# Refining a helical minibinder against Moraxella atlantae arsenate reductase

The surface that this binder covers on arsenate reductase from Moraxella atlantae is a patchwork of loops and helices. It presents positively charged lysines and arginines, small polar side chains, an exposed leucine and stretches of accessible backbone. A 73-residue minibinder lies across it, mainly using an acidic face of its first helix.

Target sequence: MAAYQVYGIKNCTTVKNALAQLDASGANYEFTDFKKAGVDENLLRDWIAQAGLAKILNKNSLTWRRLSHDEQASADTLDGAVALMTAKPNLIKRPILQYTDGLIVGFDKAAYQQLV

Starting binder: SIMSNREQMKFVDDMIDEAEAQVDDNEEEKKALEKAGKPGNKKIIKKLERKIKFLLIIVVMLLKILKILEKMA

A model of the two together, with the target as the first chain:
């Protein structure tokens, strides 16, 4: 089992940059592509519990902006937000890096440099 | 072999998802560079703006294709 579990969408530049930095540092990681593997609901709920819905749900995304008002309103509950993000993985802030001692949401270069 | 209408719609929808994800990435990078305010970032920001514009055109085209496929279904 790799020390670092990275989640995202394979062909996104931000995800590629994050993986390249991990490769350069020799980090032992495993990458999971939301579009290929789907979204694990239990894992998503754990991320929200750790980081907060505001950090996990990307309301700046184009996918969010194209949702109807009713769809956006459904994210006011945890269950509704999880259902939306499971159906539309672009709504999940990417990449997510999970490890024993924490969770990094988005590509925070300084945080990634401290991992080693 | 010939792709079904459903398979064509899924392929186009996946392309829309990927293009939108790239818009999001470039907008986030642009926002971070604007916040940092370094003079050398102006060139990079303009490059990102052009990339975002191009990707939005692709998204619009793909949405039109998806609409045509939906009407055929």
């Amino acid at each position: 089992m790799a020390a670092y579990q990275v989640y995202g969408i394979k062909n996104c530049t931000t995800v590629k940059n994050a993986l390249a930095q991990l490769d350069a540092s020799g980090a032992n990681y495993e990458f999971t592509d939301f579009k290929k593997a789907g979204v694990d609901e239990n894992l998503l709920r754990d991320w929200i519990a750790q980081a907060g819905l505001a950090k996990i749900l990307n309301k700046n995304s184009l996918t969010w902006r194209r949702l109807s008002h009713d769809e956006q309103a459904s994210a006011d509950t945890l269950d509704g937000a999880v259902a939306l993000m499971t159906a539309k993985p672009n709504l999940i802030k990417r990449p997510i890096l999970q490890y024993t001692d924490g969770l990094i949401v988005g590509f925070d270069k300084a945080a990634y440099q401290q991992l080693v | 072999s010939i792709m079904s209408n459903r398979e064509q719609m899924k392929f186009v929808d996946d392309m829309i998802d990927e293009a939108e994800a790239q818009v999001d990435d470039n907008e986030e990078e642009k926002k971070a560079l604007e916040k940092a305010g370094k003079p050398g970032n102006k060139k990079i920001i303009k490059k990102l703006e052009r990339k975002i514009k191009f990707l939005l055109i692709i998204v619009v085209m793909l949405l039109k294709i998806l609409k045509i496929l939906e009407k055929m279904a």

All structures and effects on binding described here are computed, not measured. Each step makes one replacement in the parent, meaning the best binder so far, and is judged against it.

## Helix 1 and the target's basic side chains

The first step, D24->S, makes the modelled interface deteriorate. On binder helix 1, D24 rests against target S61, hydrogen-bonds to the backbone of target L62 and forms a salt bridge with target R94. Serine preserves the contacts with S61 and L62 but has no charge to offer the arginine, which probably explains the setback. The starting design remains the parent.

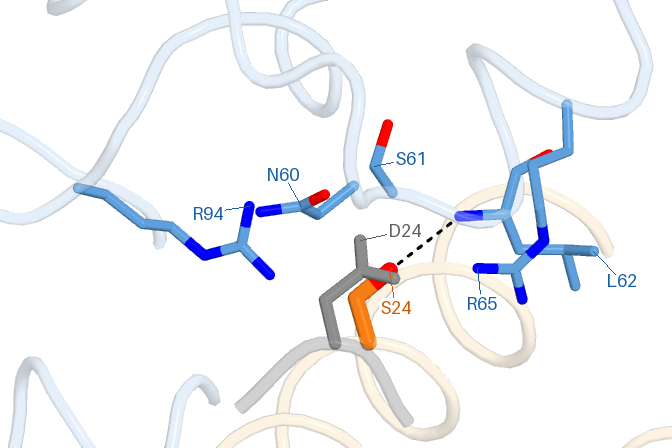
Binder D24->S, with the old side chain in gray, the new one in orange and target N60, S61, L62, R65 and R94 in blue. Here and below, any dashes link polar atoms that lie close in one sampled model; the text goes by what most predictions agree on, which may be fewer bonds.

With E28->G, a turn farther along the helix, the modelled interface is essentially unchanged. The glutamate's salt bridge to target K93 disappears, while binder D25 picks up a hydrogen bond to target T14. Either that bond compensates or the bridge is worth little, as is common for charge pairs exposed to water. The parent keeps E28.

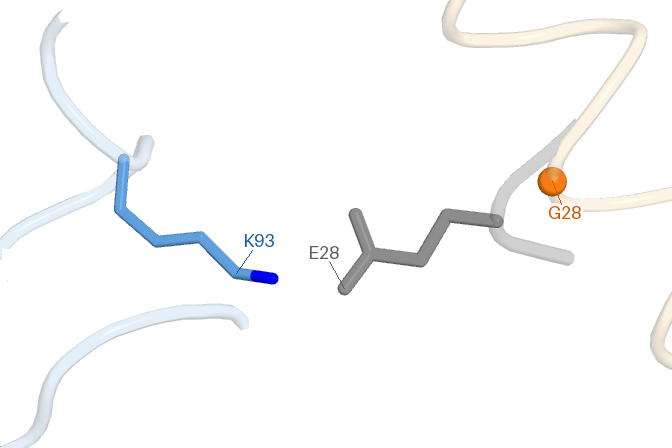
Binder E28->G beside target K93.

Next comes D17->S, and the modelled interface improves greatly. The aspartate forms a salt bridge with target K35 and uses its backbone to hydrogen-bond to target N90. Serine retains the backbone bond, nestles against K35 and makes hydrogen bonds to both K35 and N90.

Other binder residues gain too: K10 bonds to the backbone of target K35, D13 pairs with that lysine's charge, and D25 bonds to the backbone of target T14. A small hydroxyl side chain may fit here better than a carboxylate and let the helix settle. This variant becomes the parent.

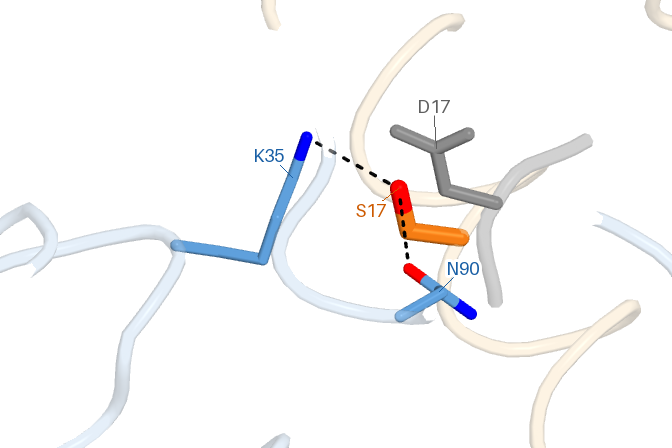
Binder D17->S with target K35 and N90.

After D13->Q, the modelled interface holds about level. The salt bridge from this position to target K35 goes, and glutamine finds no lasting partner. K35 also loses its hydrogen bond with binder K10, its salt bridge with binder D14 and its close fit against binder S17. These contacts therefore seem unlikely to be the main source of the previous gain. The replacement is not kept.

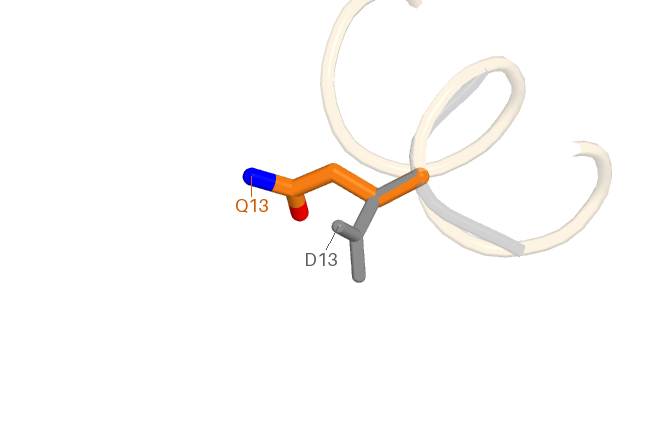
Binder D13->Q, with the old binder laid onto the new pose and no target residue near enough to draw.

The step D24->N causes the modelled interface to deteriorate sharply. In the parent, the aspartate engages target S61, L62 and R94, but the variant cannot be placed reliably on the target, so its contacts are unknown. Asparagine has nearly the same shape without the charge, which suggests, as serine did, that the carboxylate matters. D24 stays.

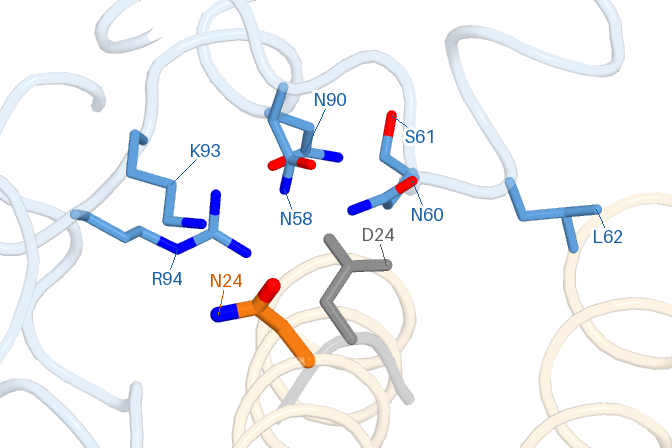
Binder D24->N among target residues including S61, L62, K93 and R94.

## Helix 2 and target R66

On binder helix 2, L63->D improves the modelled interface. Leucine simply lies against target R66, whereas aspartate forms a salt bridge with it. The binder also gains packing nearby, with E20 against target T63 and V59 against target R66.

Meanwhile, binder K10, D13 and D14 lose their bonds to target K35. Matching the arginine's charge, together with the closer fit around it, appears to outweigh those losses. The parent now carries both S17 and D63.

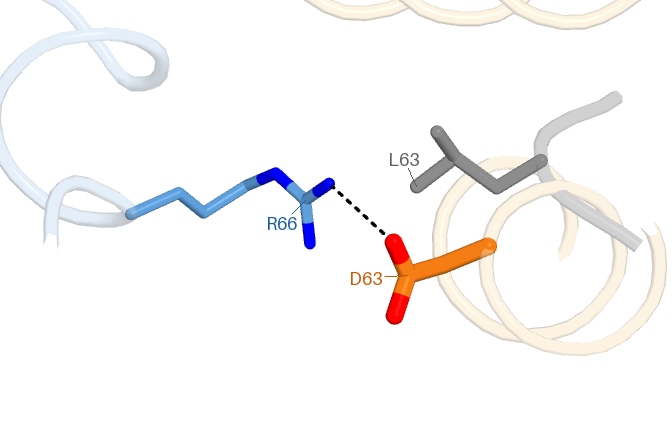
Binder L63->D next to target R66.

One helical turn away, V59->I leaves the modelled interface much as it is. Valine sits against target R66, while the larger isoleucine only grazes target L62 and R66. The extra carbon brings no closer fit, and the parent retains valine.

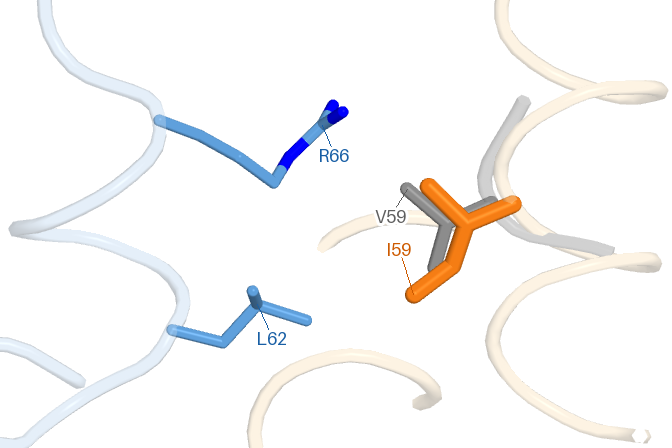
Binder V59->I with target L62 and R66.

## Helix 1 near target C12 and R94

When the replacement is D25->N, the modelled interface deteriorates severely. The aspartate tucks against target C12 and T13, with hydrogen bonds to the T13 side chain and the backbone of target T13 and T14. Asparagine only brushes target C12, T13 and R94, and neighbouring binder D24 loses its salt bridge to R94.

Backbone NH groups at the start of a helix often make a good site for an anion, and these target threonines plausibly form such a site. A neutral amide, which trades an acceptor oxygen for a donor, would suit it poorly. The parent keeps D25.

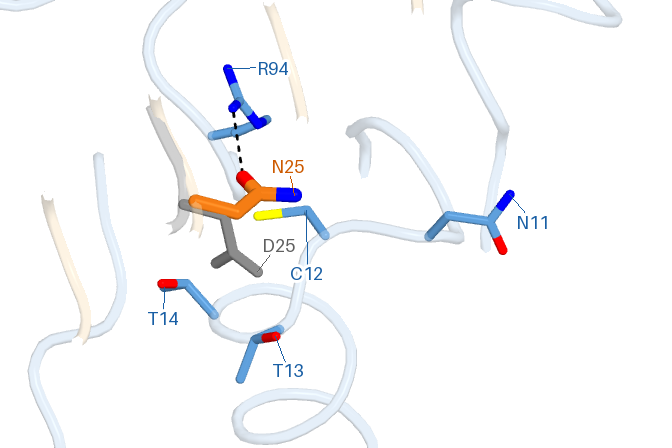
Binder D25->N facing target N11, C12, T13, T14 and R94.

With D24->W, the modelled interface deteriorates by a wide margin. No trustworthy arrangement of the complex emerges to compare with the aspartate's contacts to target S61, L62 and R94. The bulky indole may be hard to accommodate, but size alone cannot explain this position, since serine and asparagine also fare worse than aspartate. All three lack the negative charge, and D24 is again retained.

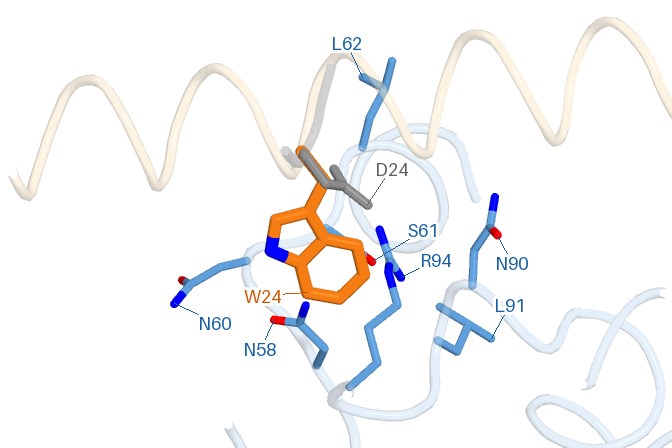
Binder D24->W, laid onto the parent's pose, with target residues including S61, L62, N90 and R94.

Shortening an acidic side chain through E18->D makes no appreciable difference to the modelled interface. Glutamate has only glancing contact with target N11 and K35, while aspartate forms a salt bridge with K35. As at binder position 13, pairing with this lysine seems to count for little. The parent is unchanged.

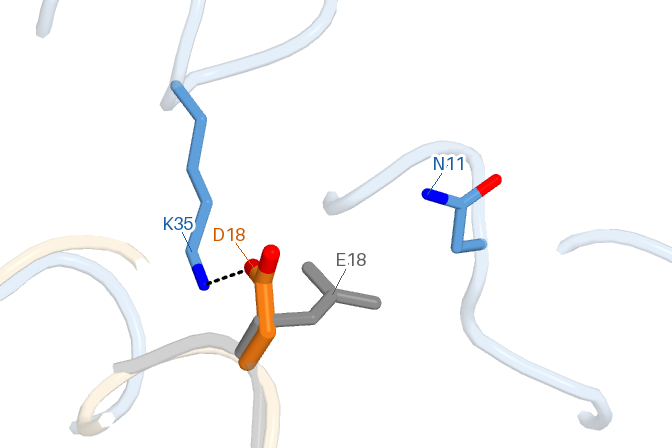
Binder E18->D near target N11 and K35.

The modelled interface stays about the same after A21->V. Alanine hydrogen-bonds through its backbone to target R94, whereas valine instead leans on target I9 and C12. Elsewhere, binder E20 gains a hydrogen bond to target N90, and binder E28 loses its salt bridge to target K93. The gains and losses may cancel, and alanine remains.

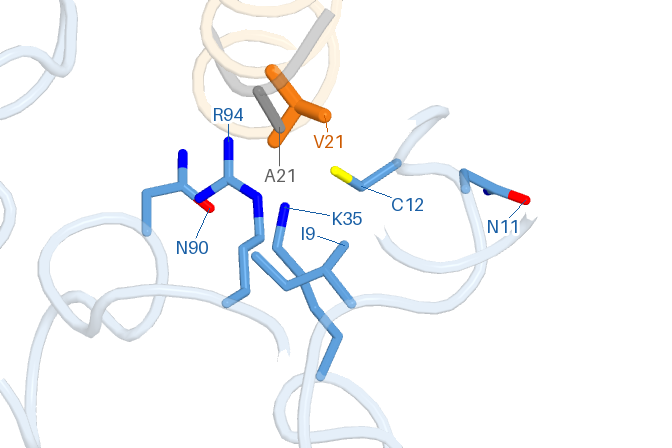
Binder A21->V with target residues including I9, C12, N90 and R94.

## Along helix 1, from position 16 to position 29

The replacement E29->G has a neutral effect on the modelled interface. Neither residue makes a persistent contact with the target, so there is little to gain or lose directly. Glycine tends to destabilize helices, but no such cost is evident here. The parent keeps E29.

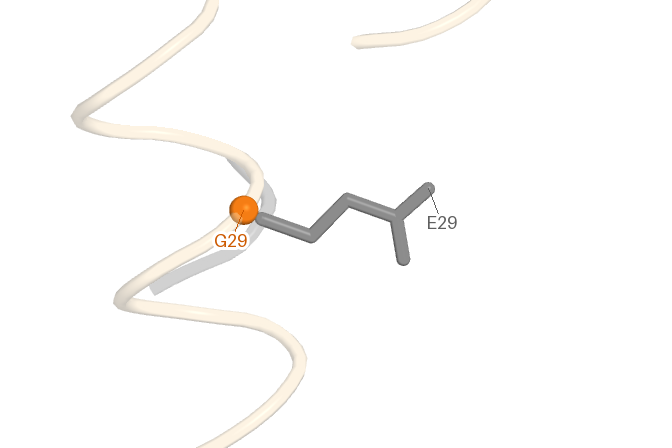
Binder E29->G, with no target residue close enough to be shown.

The same exchange at another site, E20->G, makes the modelled interface deteriorate. This glutamate lies along target L62, T63 and R66, hydrogen-bonding to T63 and pairing with the charge of R66. Glycine manages only faint contact with target L62 and N90. E20 probably contributes through both its carbon chain and its charged tip, and it stays.

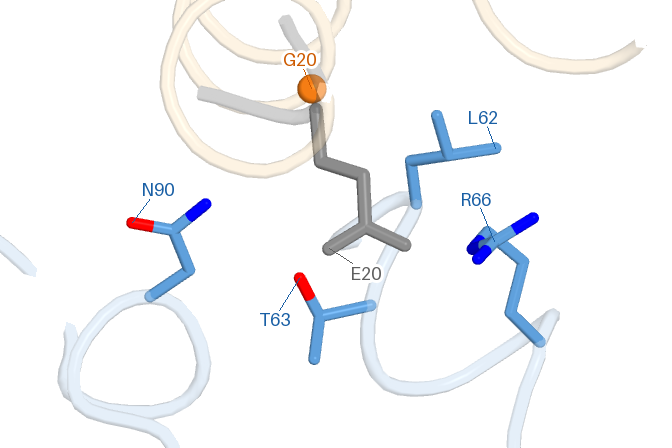
Binder E20->G with target L62, T63, R66 and N90.

Following I16->F, the modelled interface deteriorates. Both side chains scarcely reach target R66, so the local contacts do not explain the result. Farther off, binder S17 loses a hydrogen bond to target N90, and binder D25 no longer rests on target C12. Binder D13 and S17 gain contacts with target K35, as does binder E18 with target N11. The ring may nudge the helix into a less favorable position, and it is not carried forward.

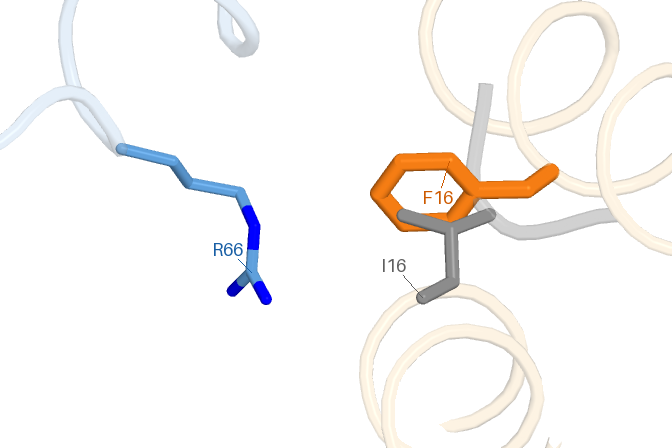
Binder I16->F near target R66.

In the step E27->Q, the modelled interface also deteriorates. Glutamate forms a salt bridge with target R65, while the similarly sized glutamine holds no stable contact, which points to charge as the useful feature. A new salt bridge between binder E18 and target K35 does not make up the difference. E27 is retained.

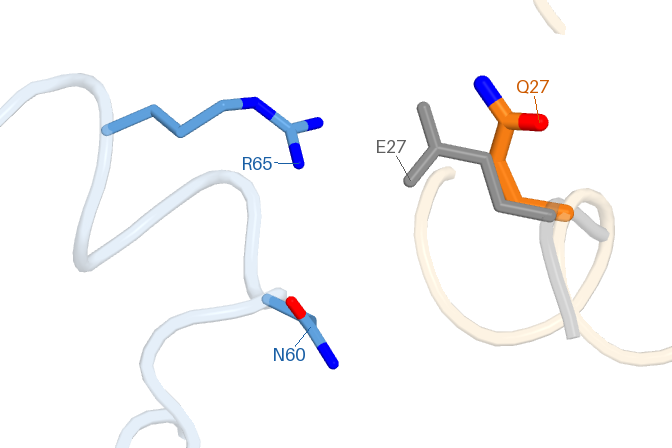
Binder E27->Q beside target N60 and R65.

With E28->N, the modelled interface shows no real change. The glutamate's hydrogen bond to target T14 and salt bridge to target K93 both vanish, and asparagine puts nothing lasting in their place. Together with the earlier glycine, this suggests that the contacts of E28 are dispensable, unlike those of its neighbour E27. The parent stands.

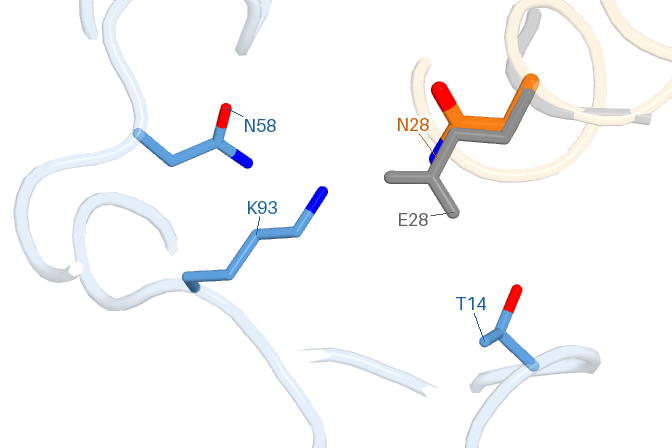
Binder E28->N with target T14, N58 and K93.

## The whole interface

The best design carries D17->S and L63->D. Its modelled interface improves greatly on that of the starting binder and is predicted with confidence.

Final binder: SIMSNREQMKFVDDMISEAEAQVDDNEEEKKALEKAGKPGNKKIIKKLERKIKFLLIIVVMLDKILKILEKMA

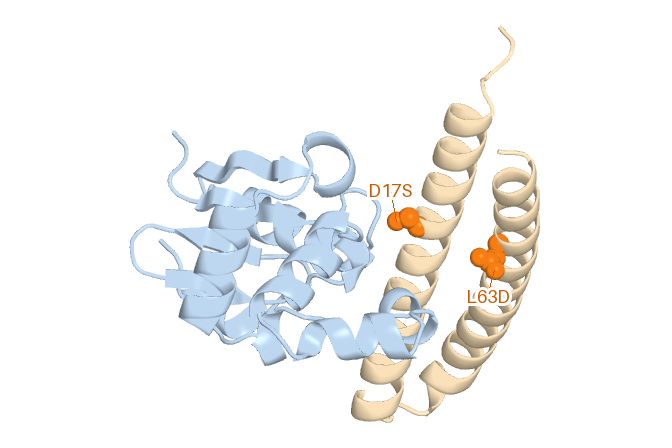
The final complex, with the target in pale blue, the binder in pale orange and the side chains that differ from the start as orange spheres.

For this target, the predictions favor a binder with precisely placed acidic side chains. Helix 1 needs aspartate at position 24 for target R94 and the L62 backbone, and aspartate at 25 for the backbone of target T13 and T14. Glutamate is favored at 20, spanning target L62, T63 and R66, and at 27, opposite target R65. On helix 2, aspartate at 63 suits target R66 better than leucine does. Binder position 17 instead prefers a small, neutral serine that hydrogen-bonds to target K35 and N90.

The predictions argue against removing the charge at binder positions 20, 24, 25 or 27, where even a look-alike amide fares worse at the last three, and against phenylalanine at 16. The replacements tried at 13, 18, 21, 28, 29 and 59 are tolerated without benefit, and extra salt bridges to target K35 are expected to add little.